Mutating a minibinder against a Coriobacteriia toxin

The target was a toxin from Coriobacteriia, possibly a single domain of it.

Target sequence: MELIAIHPHALKHGLTETDIICAWNSAFAWFRRDLENGGIDYVLVGLDGRSRLMELIARCCSDRDGYIIYHALVPPTRKVLREIGIDR

Starting binder: MLKLVITIERPDGSKIIFEISDLSRLRRAAREDGFAPRMARSEREALMFISFDYIDEAEEALNARLRANGEDPEDYRLVFEVVD

A model of the two together, with the target as the first chain:
């Protein structure tokens, strides 16, 4: 499944596109959120270019077999770590 | 036709759902945006992309109310969807 784009909203916390792409490509844990109205989000954790854990949220664009990342945060929230099964 | 659905998930798993059918402001924002018209393949997708720009405003309002009530915003989830 392909990354279509990084939405500007994902950049609001001072993270660069490079950091986000590193985390996306290195994601080692994820959780599928089935949304109330049939949409799909994936919550992922990977490592940025400085070996920090980064949480990402990507929305599935069903007609394009791909994702748009609309949220990125360092460090991951406790909620995300619980969702993906990482105990930190 | 198209509507914006805002879902707030409480810690117990129950949900509050808001449906907004007047999308004139989102449509205007989509026409003026440099990302959504270029990247989207449909109006629904363009409005979905624009809706992500409003997540911060909605979260800020929700979090202010949650903190006033002594609750933890990390226990809540807010999700935007554009549906037909």
């Amino acid at each position: 499944m392909e990354l279509i784009a990084i939405h500007p909203h994902a950049l609001k916390h001072g993270l660069t596109e490079t950091d986000i792409i590193c985390a996306w490509n290195s994601a080692f844990a994820w959780f599928r959120r089935d949304l109330e109205n049939g949409g799909i989000d994936y919550v992922l954790v990977g490592l940025d270019g400085r070996s920090r854990l980064m949480e990402l949220i990507a929305r599935c664009c069903s007609d394009r077999d791909g994702y748009i990342i609309y949220h990125a945060l360092v460090p991951p929230t406790r909620k995300v770590l619980r969702e993906i099964g990482i105990d930190r | 036709m198209l509507k914006l659905v805002i879902t707030i998930e409480r810690p117990d798993g129950s949900k509050i759902i808001f449906e907004i059918s007047d999308l004139s402001r989102l449509r205007r924002a989509a026409r003026e945006d440099g990302f959504a018209p270029r990247m989207a393949r449909s109006e629904r997708e363009a409005l979905m992309f624009i809706s992500f720009d409003y997540i911060d405003e909605a979260e800020e309002a929700l979090n202010a109310r949650l903190r006033a009530n002594g609750e933890d915003p990390e226990d809540y989830r807010l999700v935007f969807e554009v549906v037909d």

All structures and outcomes here were predicted by computation and judged at the binding interface, not measured.

The first trial combined K15->Y, F35->Y, F52->E and E74->P. Binder K15 had formed a salt bridge with target E36, and E74 had met target T77 and R78. F35 had rested against the target's A5, H7, P8 and I68, and F52 against its H7, R59 and Y70. Engineered into the starting design, the mutations were predicted to loosen binding greatly. The variant could not be placed reliably, so no contact could be blamed, and the start remained the incumbent.

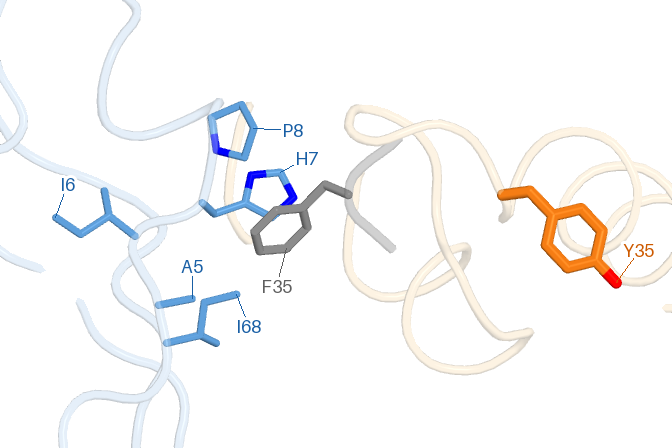
F35->Y near target A5, I6, H7, P8 and I68, overlaid on the earlier pose, with the old side chain gray, the new one orange and target residues blue. Here and below, any dashes link polar atoms that lie close in one sampled model; the text follows the consensus of the predictions, so the two can differ.

Trial 2 made M39->I, F52->Y, E74->D and E81->L. The backbone of binder M39 had hydrogen-bonded to target R64, and E81 had touched target L35 and hydrogen-bonded along the E36 to G39 loop. F52 and E74 sat as before. Introduced together, these were a major predicted setback. No dependable binding arrangement emerged, leaving the cause open.

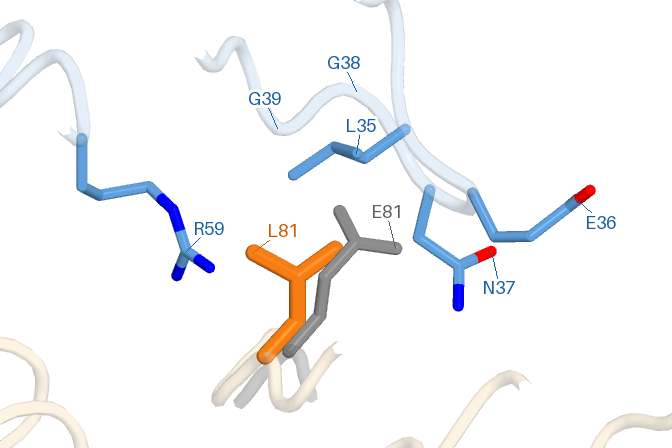
E81->L beside target L35 to G39 and R59.

Trial 3 paired T7->K with F80->H. Binder T7 had grazed target E36, while F80 had hydrogen-bonded to target R59 through its backbone. The variant was thought to be far less able to bind. K7 gained a salt bridge to E36 and H80 kept the backbone bond, but binder V5 and I55 lost touch with target N37 and Y70, respectively. The new charge pair may not have made up for disturbed packing.

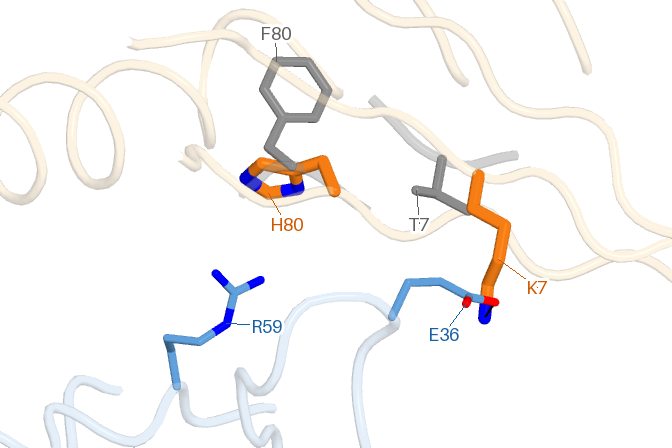
F80->H and T7->K with target E36 and R59.

Trial 4 brought R41->Y, I55->Q, D56->P and V79->L. Binder R41 had lain against the like-charged target R64, I55 against target H9 and Y70, and V79 against target L35. D56 had bonded to target H9 and K12. Predicted binding deteriorated sharply, and the binder's position became uncertain. Proline could have disrupted the second helix, though the mutations were not separated.

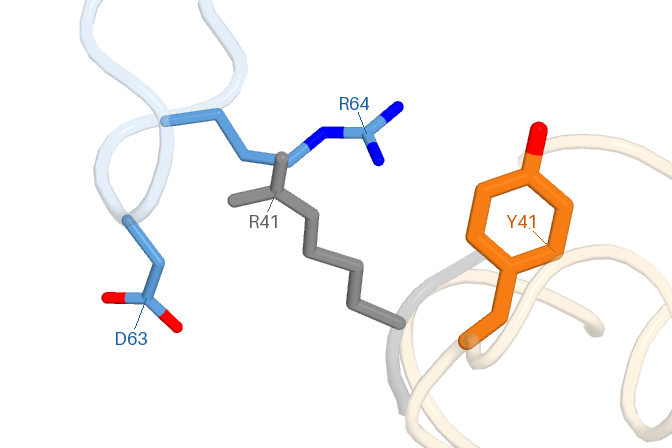
R41->Y, overlaid on the earlier pose, near target D63 and R64.

Trial 5 made M48->E and R77->I. Binder M48 had leaned on target R59. Binder R77 had formed a salt bridge with target E83 while crowding the positive R33 and K79. Engineered into the incumbent, the pair was predicted to tighten binding, and this variant became the new incumbent. E48 formed a salt bridge with R59, and I77 stayed against R33 and K79 without repelling them. Both changes plausibly suited these basic patches, but neither could take the credit alone.

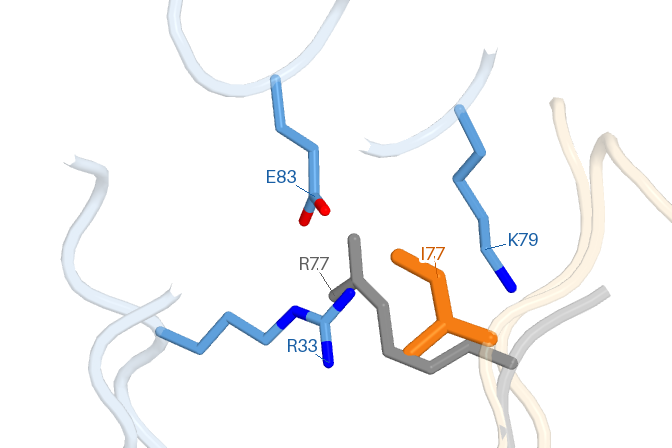
R77->I among target R33, K79 and E83.

Trial 6 combined F52->Y and I55->N in the second helix. Binder F52 had contacted target H7, R59 and Y70, and I55 target H9 and Y70. Introduced into this binder, they were a large setback for predicted binding. Y52 kept the ring's contacts and added a backbone hydrogen bond to H9, whereas N55 only brushed Y70. Lost hydrophobic cover at 55 was a likely cost, although the added hydroxyl at 52 might also have mattered.

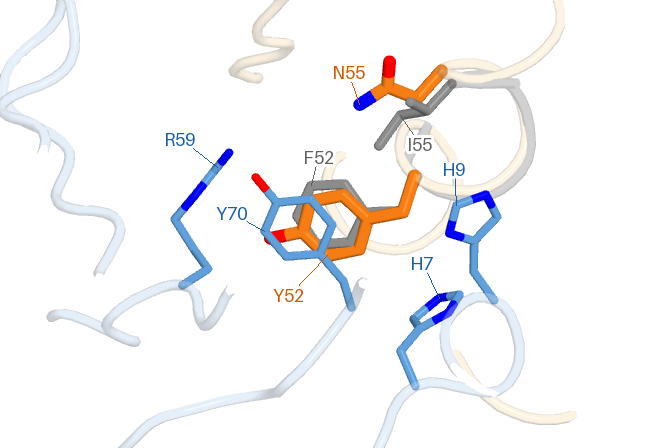
F52->Y and I55->N facing target H7, H9, R59 and Y70.

Trial 7 made V5->L and V83->S. Binder V5 had by now only skimmed target N37, which V83 lay against. The variant was thought to be about as able to bind as the incumbent, which was retained. L5 reached N37 and S83 hydrogen-bonded to it, while binder E81 lost a hydrogen bond to that residue. The gains and losses may have cancelled.

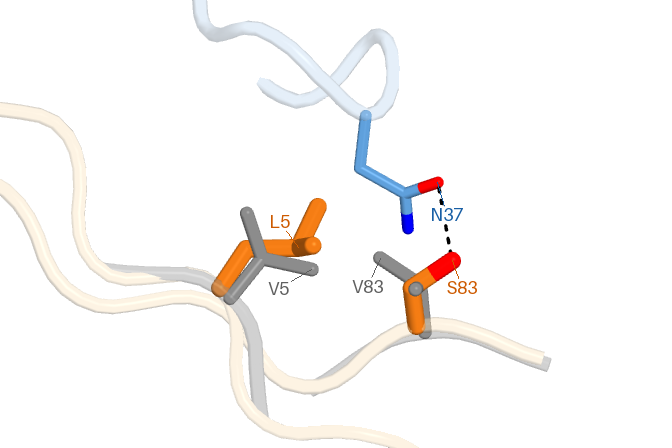
V83->S and V5->L around target N37.

Trial 8 brought E48->K, F49->Y, Y76->L and E81->H. Binder E48 had paired with target R59, F49 had met target H7 and I68, Y76 had made a backbone bond to target K79, and E81 had engaged target L35 and N37. Modelled binding fell far below the incumbent's, with no trustworthy placement on the target. Putting lysine opposite R59 was one plausible cause, since it would turn attraction into repulsion.

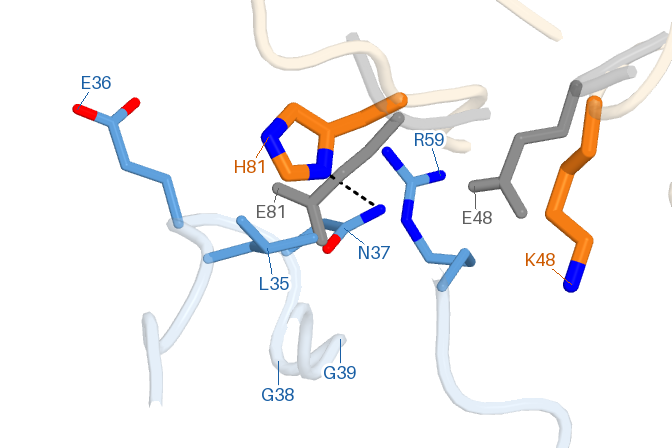
E81->H and E48->K near target L35 to G39 and R59.

Trial 9 paired D56->V with E74->Q. Binder D56 had a hydrogen bond to target H9 and a salt bridge to K12, and E74 had contacted target T77 and R78. Engineered into the incumbent, the mutations were expected to weaken binding greatly. V56 still touched H9 but made neither polar bond, and Q74 kept the bond to R78's backbone but no longer nestled against that residue. Removing acids beside basic target residues probably hurt.

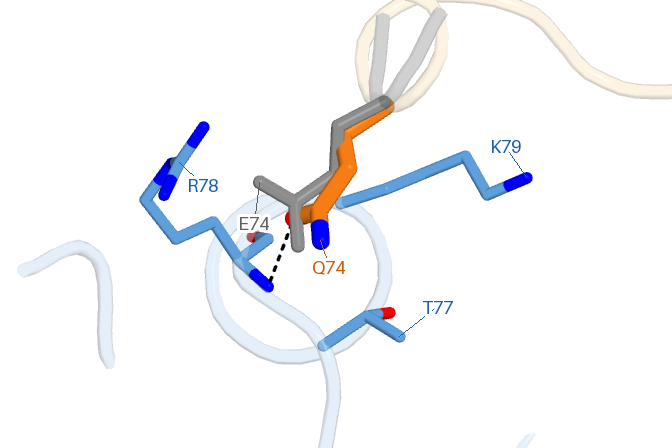
E74->Q beside target T77, R78 and K79.

Trial 10 made D33->N, N63->D, I77->R and F80->L. Binder D33 and N63 had no lasting target contacts, I77 had rested on target R33 and K79, and F80 had its backbone bond to target R59. Together they were a predicted setback. N33 and D63 stayed clear of the target, and L80 kept the bond. The restored arginine regained target E83 but again faced R33. As in trial 5, positive charge at 77 appeared unwelcome.

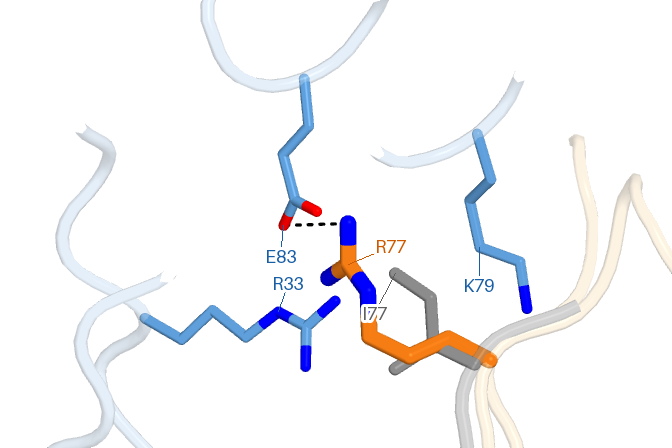
I77->R among target R33, K79 and E83.

Trial 11 combined F52->Y, I77->M, V79->I and E81->K. Binder F52 had touched target H7, R59 and Y70, and I77 target R33 and K79. V79 and E81 had shared target L35, with E81 also bonding to N37. The variant was thought to bind far less well. Y52, M77 and I79 kept their partners, and Y52 added a hydrogen bond to R59, but K81 left N37 for target G38. That shift, or the tyrosine, may have been responsible.

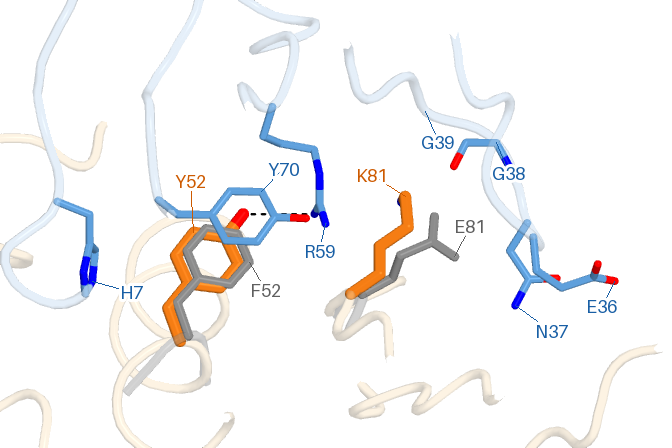
E81->K and F52->Y with target H7, E36 to G39, R59 and Y70.

Trial 12 brought V5->R, I17->V, E45->D and E74->D. Binder V5 had grazed target N37, I17 had touched target E36, E45 had formed a salt bridge with target R64, and E74 had met target T77 and R78. Predicted binding deteriorated steeply. R5 made only glancing contact, V17 lost E36, and D45 lost R64 while staying near the acidic target D63. D74 did bridge to R78, but the shorter side chains at 17 and 45 seemingly lacked reach.

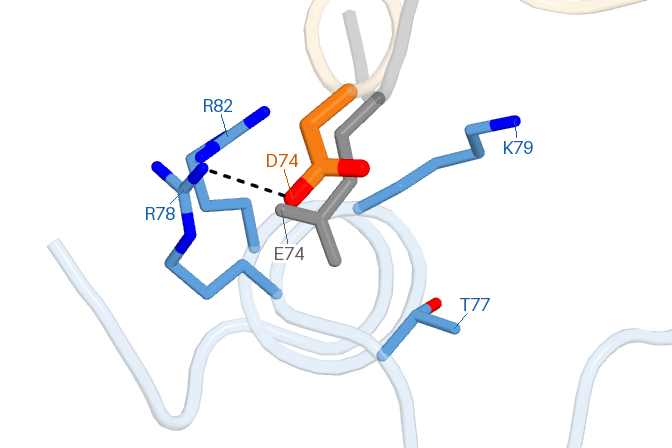
E74->D near target T77, R78, K79 and R82.

Trial 13 made F49->Q and E81->H. Binder F49 had lain against target I68 with its backbone bonded to H7, and E81 had engaged target L35 and N37. Engineered into the incumbent, these were computed to loosen binding considerably. Q49 retained both contacts, while H81 kept L35 but traded N37 for the backbone of target E36. Losing N37 may have hurt, as may setting a polar amide against the hydrophobic I68.

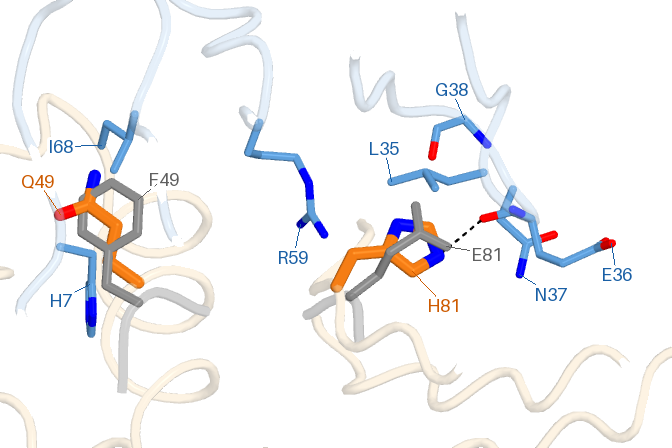
E81->H and F49->Q with target H7, L35 to G38, R59 and I68.

Trial 14 combined F35->E, F52->M, Y76->F and F80->Y. Binder F35 had covered target A5 to P8 and I68, and F52 had met target H7, R59 and Y70. The backbones of Y76 and F80 had bonded to target K79 and R59, respectively. The set was a severe setback for predicted binding. E35 scarcely reached P8, M52 lost R59, and F76 only grazed K79, though Y80 kept its bond. Uncovering the largely nonpolar patch under F35 was a likely contributor.

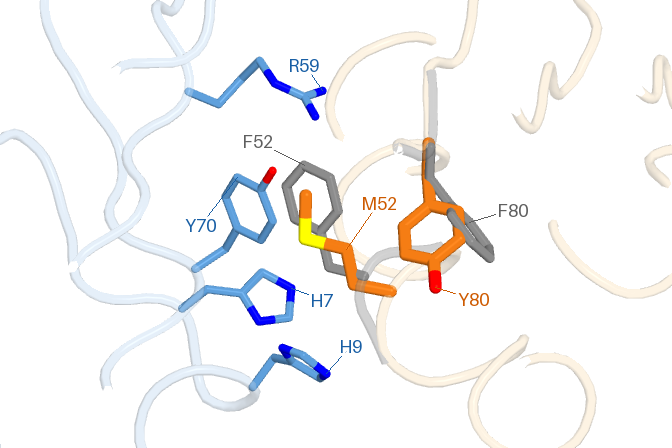
F52->M and F80->Y near target H7, H9, R59 and Y70.

Trial 15 made E45->R, E74->D, V79->T and E81->H. Binder E45 had paired with target R64, E74 had met target T77 and R78, and V79 and E81 had shared target L35, with E81 also holding N37. The variant was thought to be less able to bind. R45 found a new salt bridge with target D63, and T79 and H81 kept L35. However, H81 lost N37 and D74 barely reached the target, which perhaps outweighed the gain.

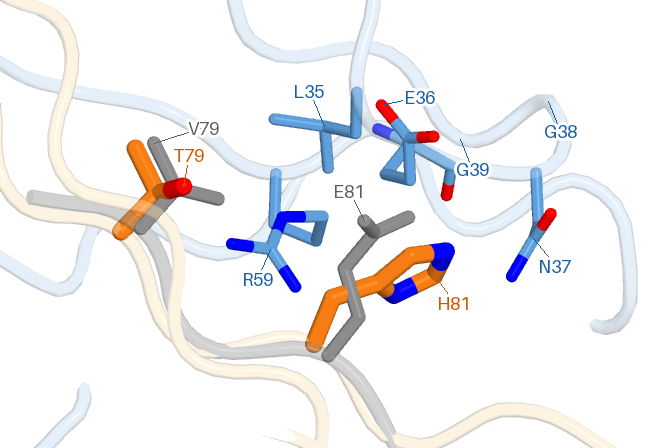
E81->H and V79->T beside target L35 to G39 and R59.

Trial 16 brought M39->Y, I77->D, F80->L and E81->F. Binder M39 had touched target A5 and R64, I77 target R33 and K79, F80 target R59, and E81 target L35 and N37. Predicted binding improved, and the variant became the incumbent. Y39 extended to target I4, D77 formed salt bridges with R33 and K79 despite the nearby E83, and L80 kept its backbone bond. F81 lay across L35, E36 and N37, suggesting that broad packing could replace glutamate's hydrogen bonds. Charge matching at 77 may also have helped, but no mutation was isolated.

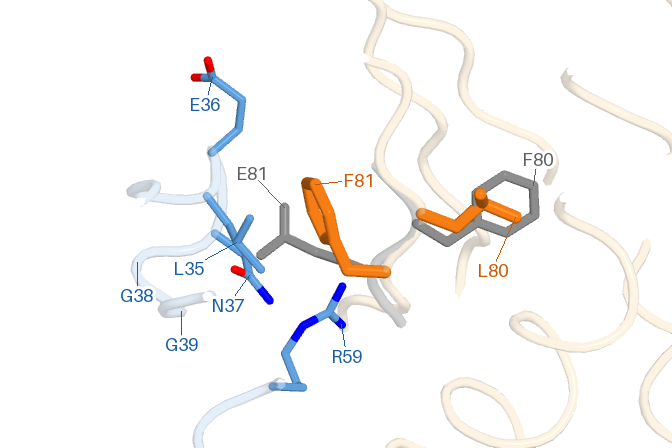
E81->F and F80->L beside target L35 to G39 and R59.

Trial 17 paired D53->E with V79->K. Binder D53 had skimmed target H7 and H9, and V79 now rested on target R33. Engineered into the incumbent, the pair was predicted to loosen binding greatly. E53 reached H7, and the new lysine met target D34, L35 and E36, forming a salt bridge with the last. Yet binder E74 lost its hold on target T77 and R78, so the local gains may have come at that loop's expense.

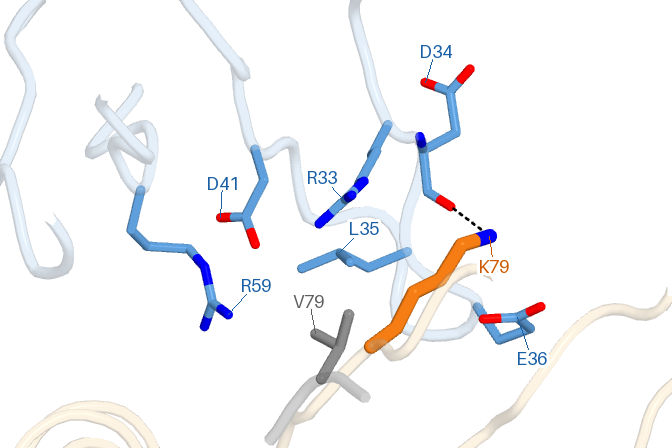
V79->K among target R33 to E36, D41 and R59.

The best design was that of trial 16, carrying M39->Y, M48->E, R77->D, F80->L and E81->F relative to the start. Its interface was modelled with confidence, and it was predicted to bind far better than the starting binder.

Final binder: MLKLVITIERPDGSKIIFEISDLSRLRRAAREDGFAPRYARSEREALEFISFDYIDEAEEALNARLRANGEDPEDYDLVLFVVD

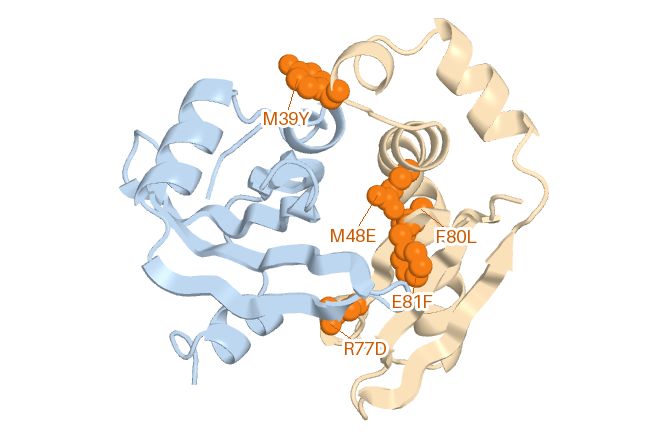
The final complex, with the target pale blue, the binder pale orange and side chains differing from the start as orange spheres.

The predictions favored a nonpolar core of binder F35, F49, F52 and I55 against the target's A5 to H9 stretch, I68 and Y70. Every variant that altered this core fared much worse, even with tyrosine, although other mutations always came along. Aromatic rings at binder 39 and 81 extended the packing to target I4 and to L35 through N37. Position 80 contributed through its backbone and accommodated leucine.

Around that core, the predictions favored acids facing the target's basic residues: binder E45 with R64, E48 with R59, D56 with K12, D72 and E74 with R78, D75 with R82, and D77 with R33 and K79. They argued against positive charge at binder 48, 77 or 79, shorter side chains at 17, 45 or 74, and histidine or lysine at 81, with the caveat that all were tested in combination. A new salt bridge was no guarantee of better predicted binding when established contacts were lost alongside it.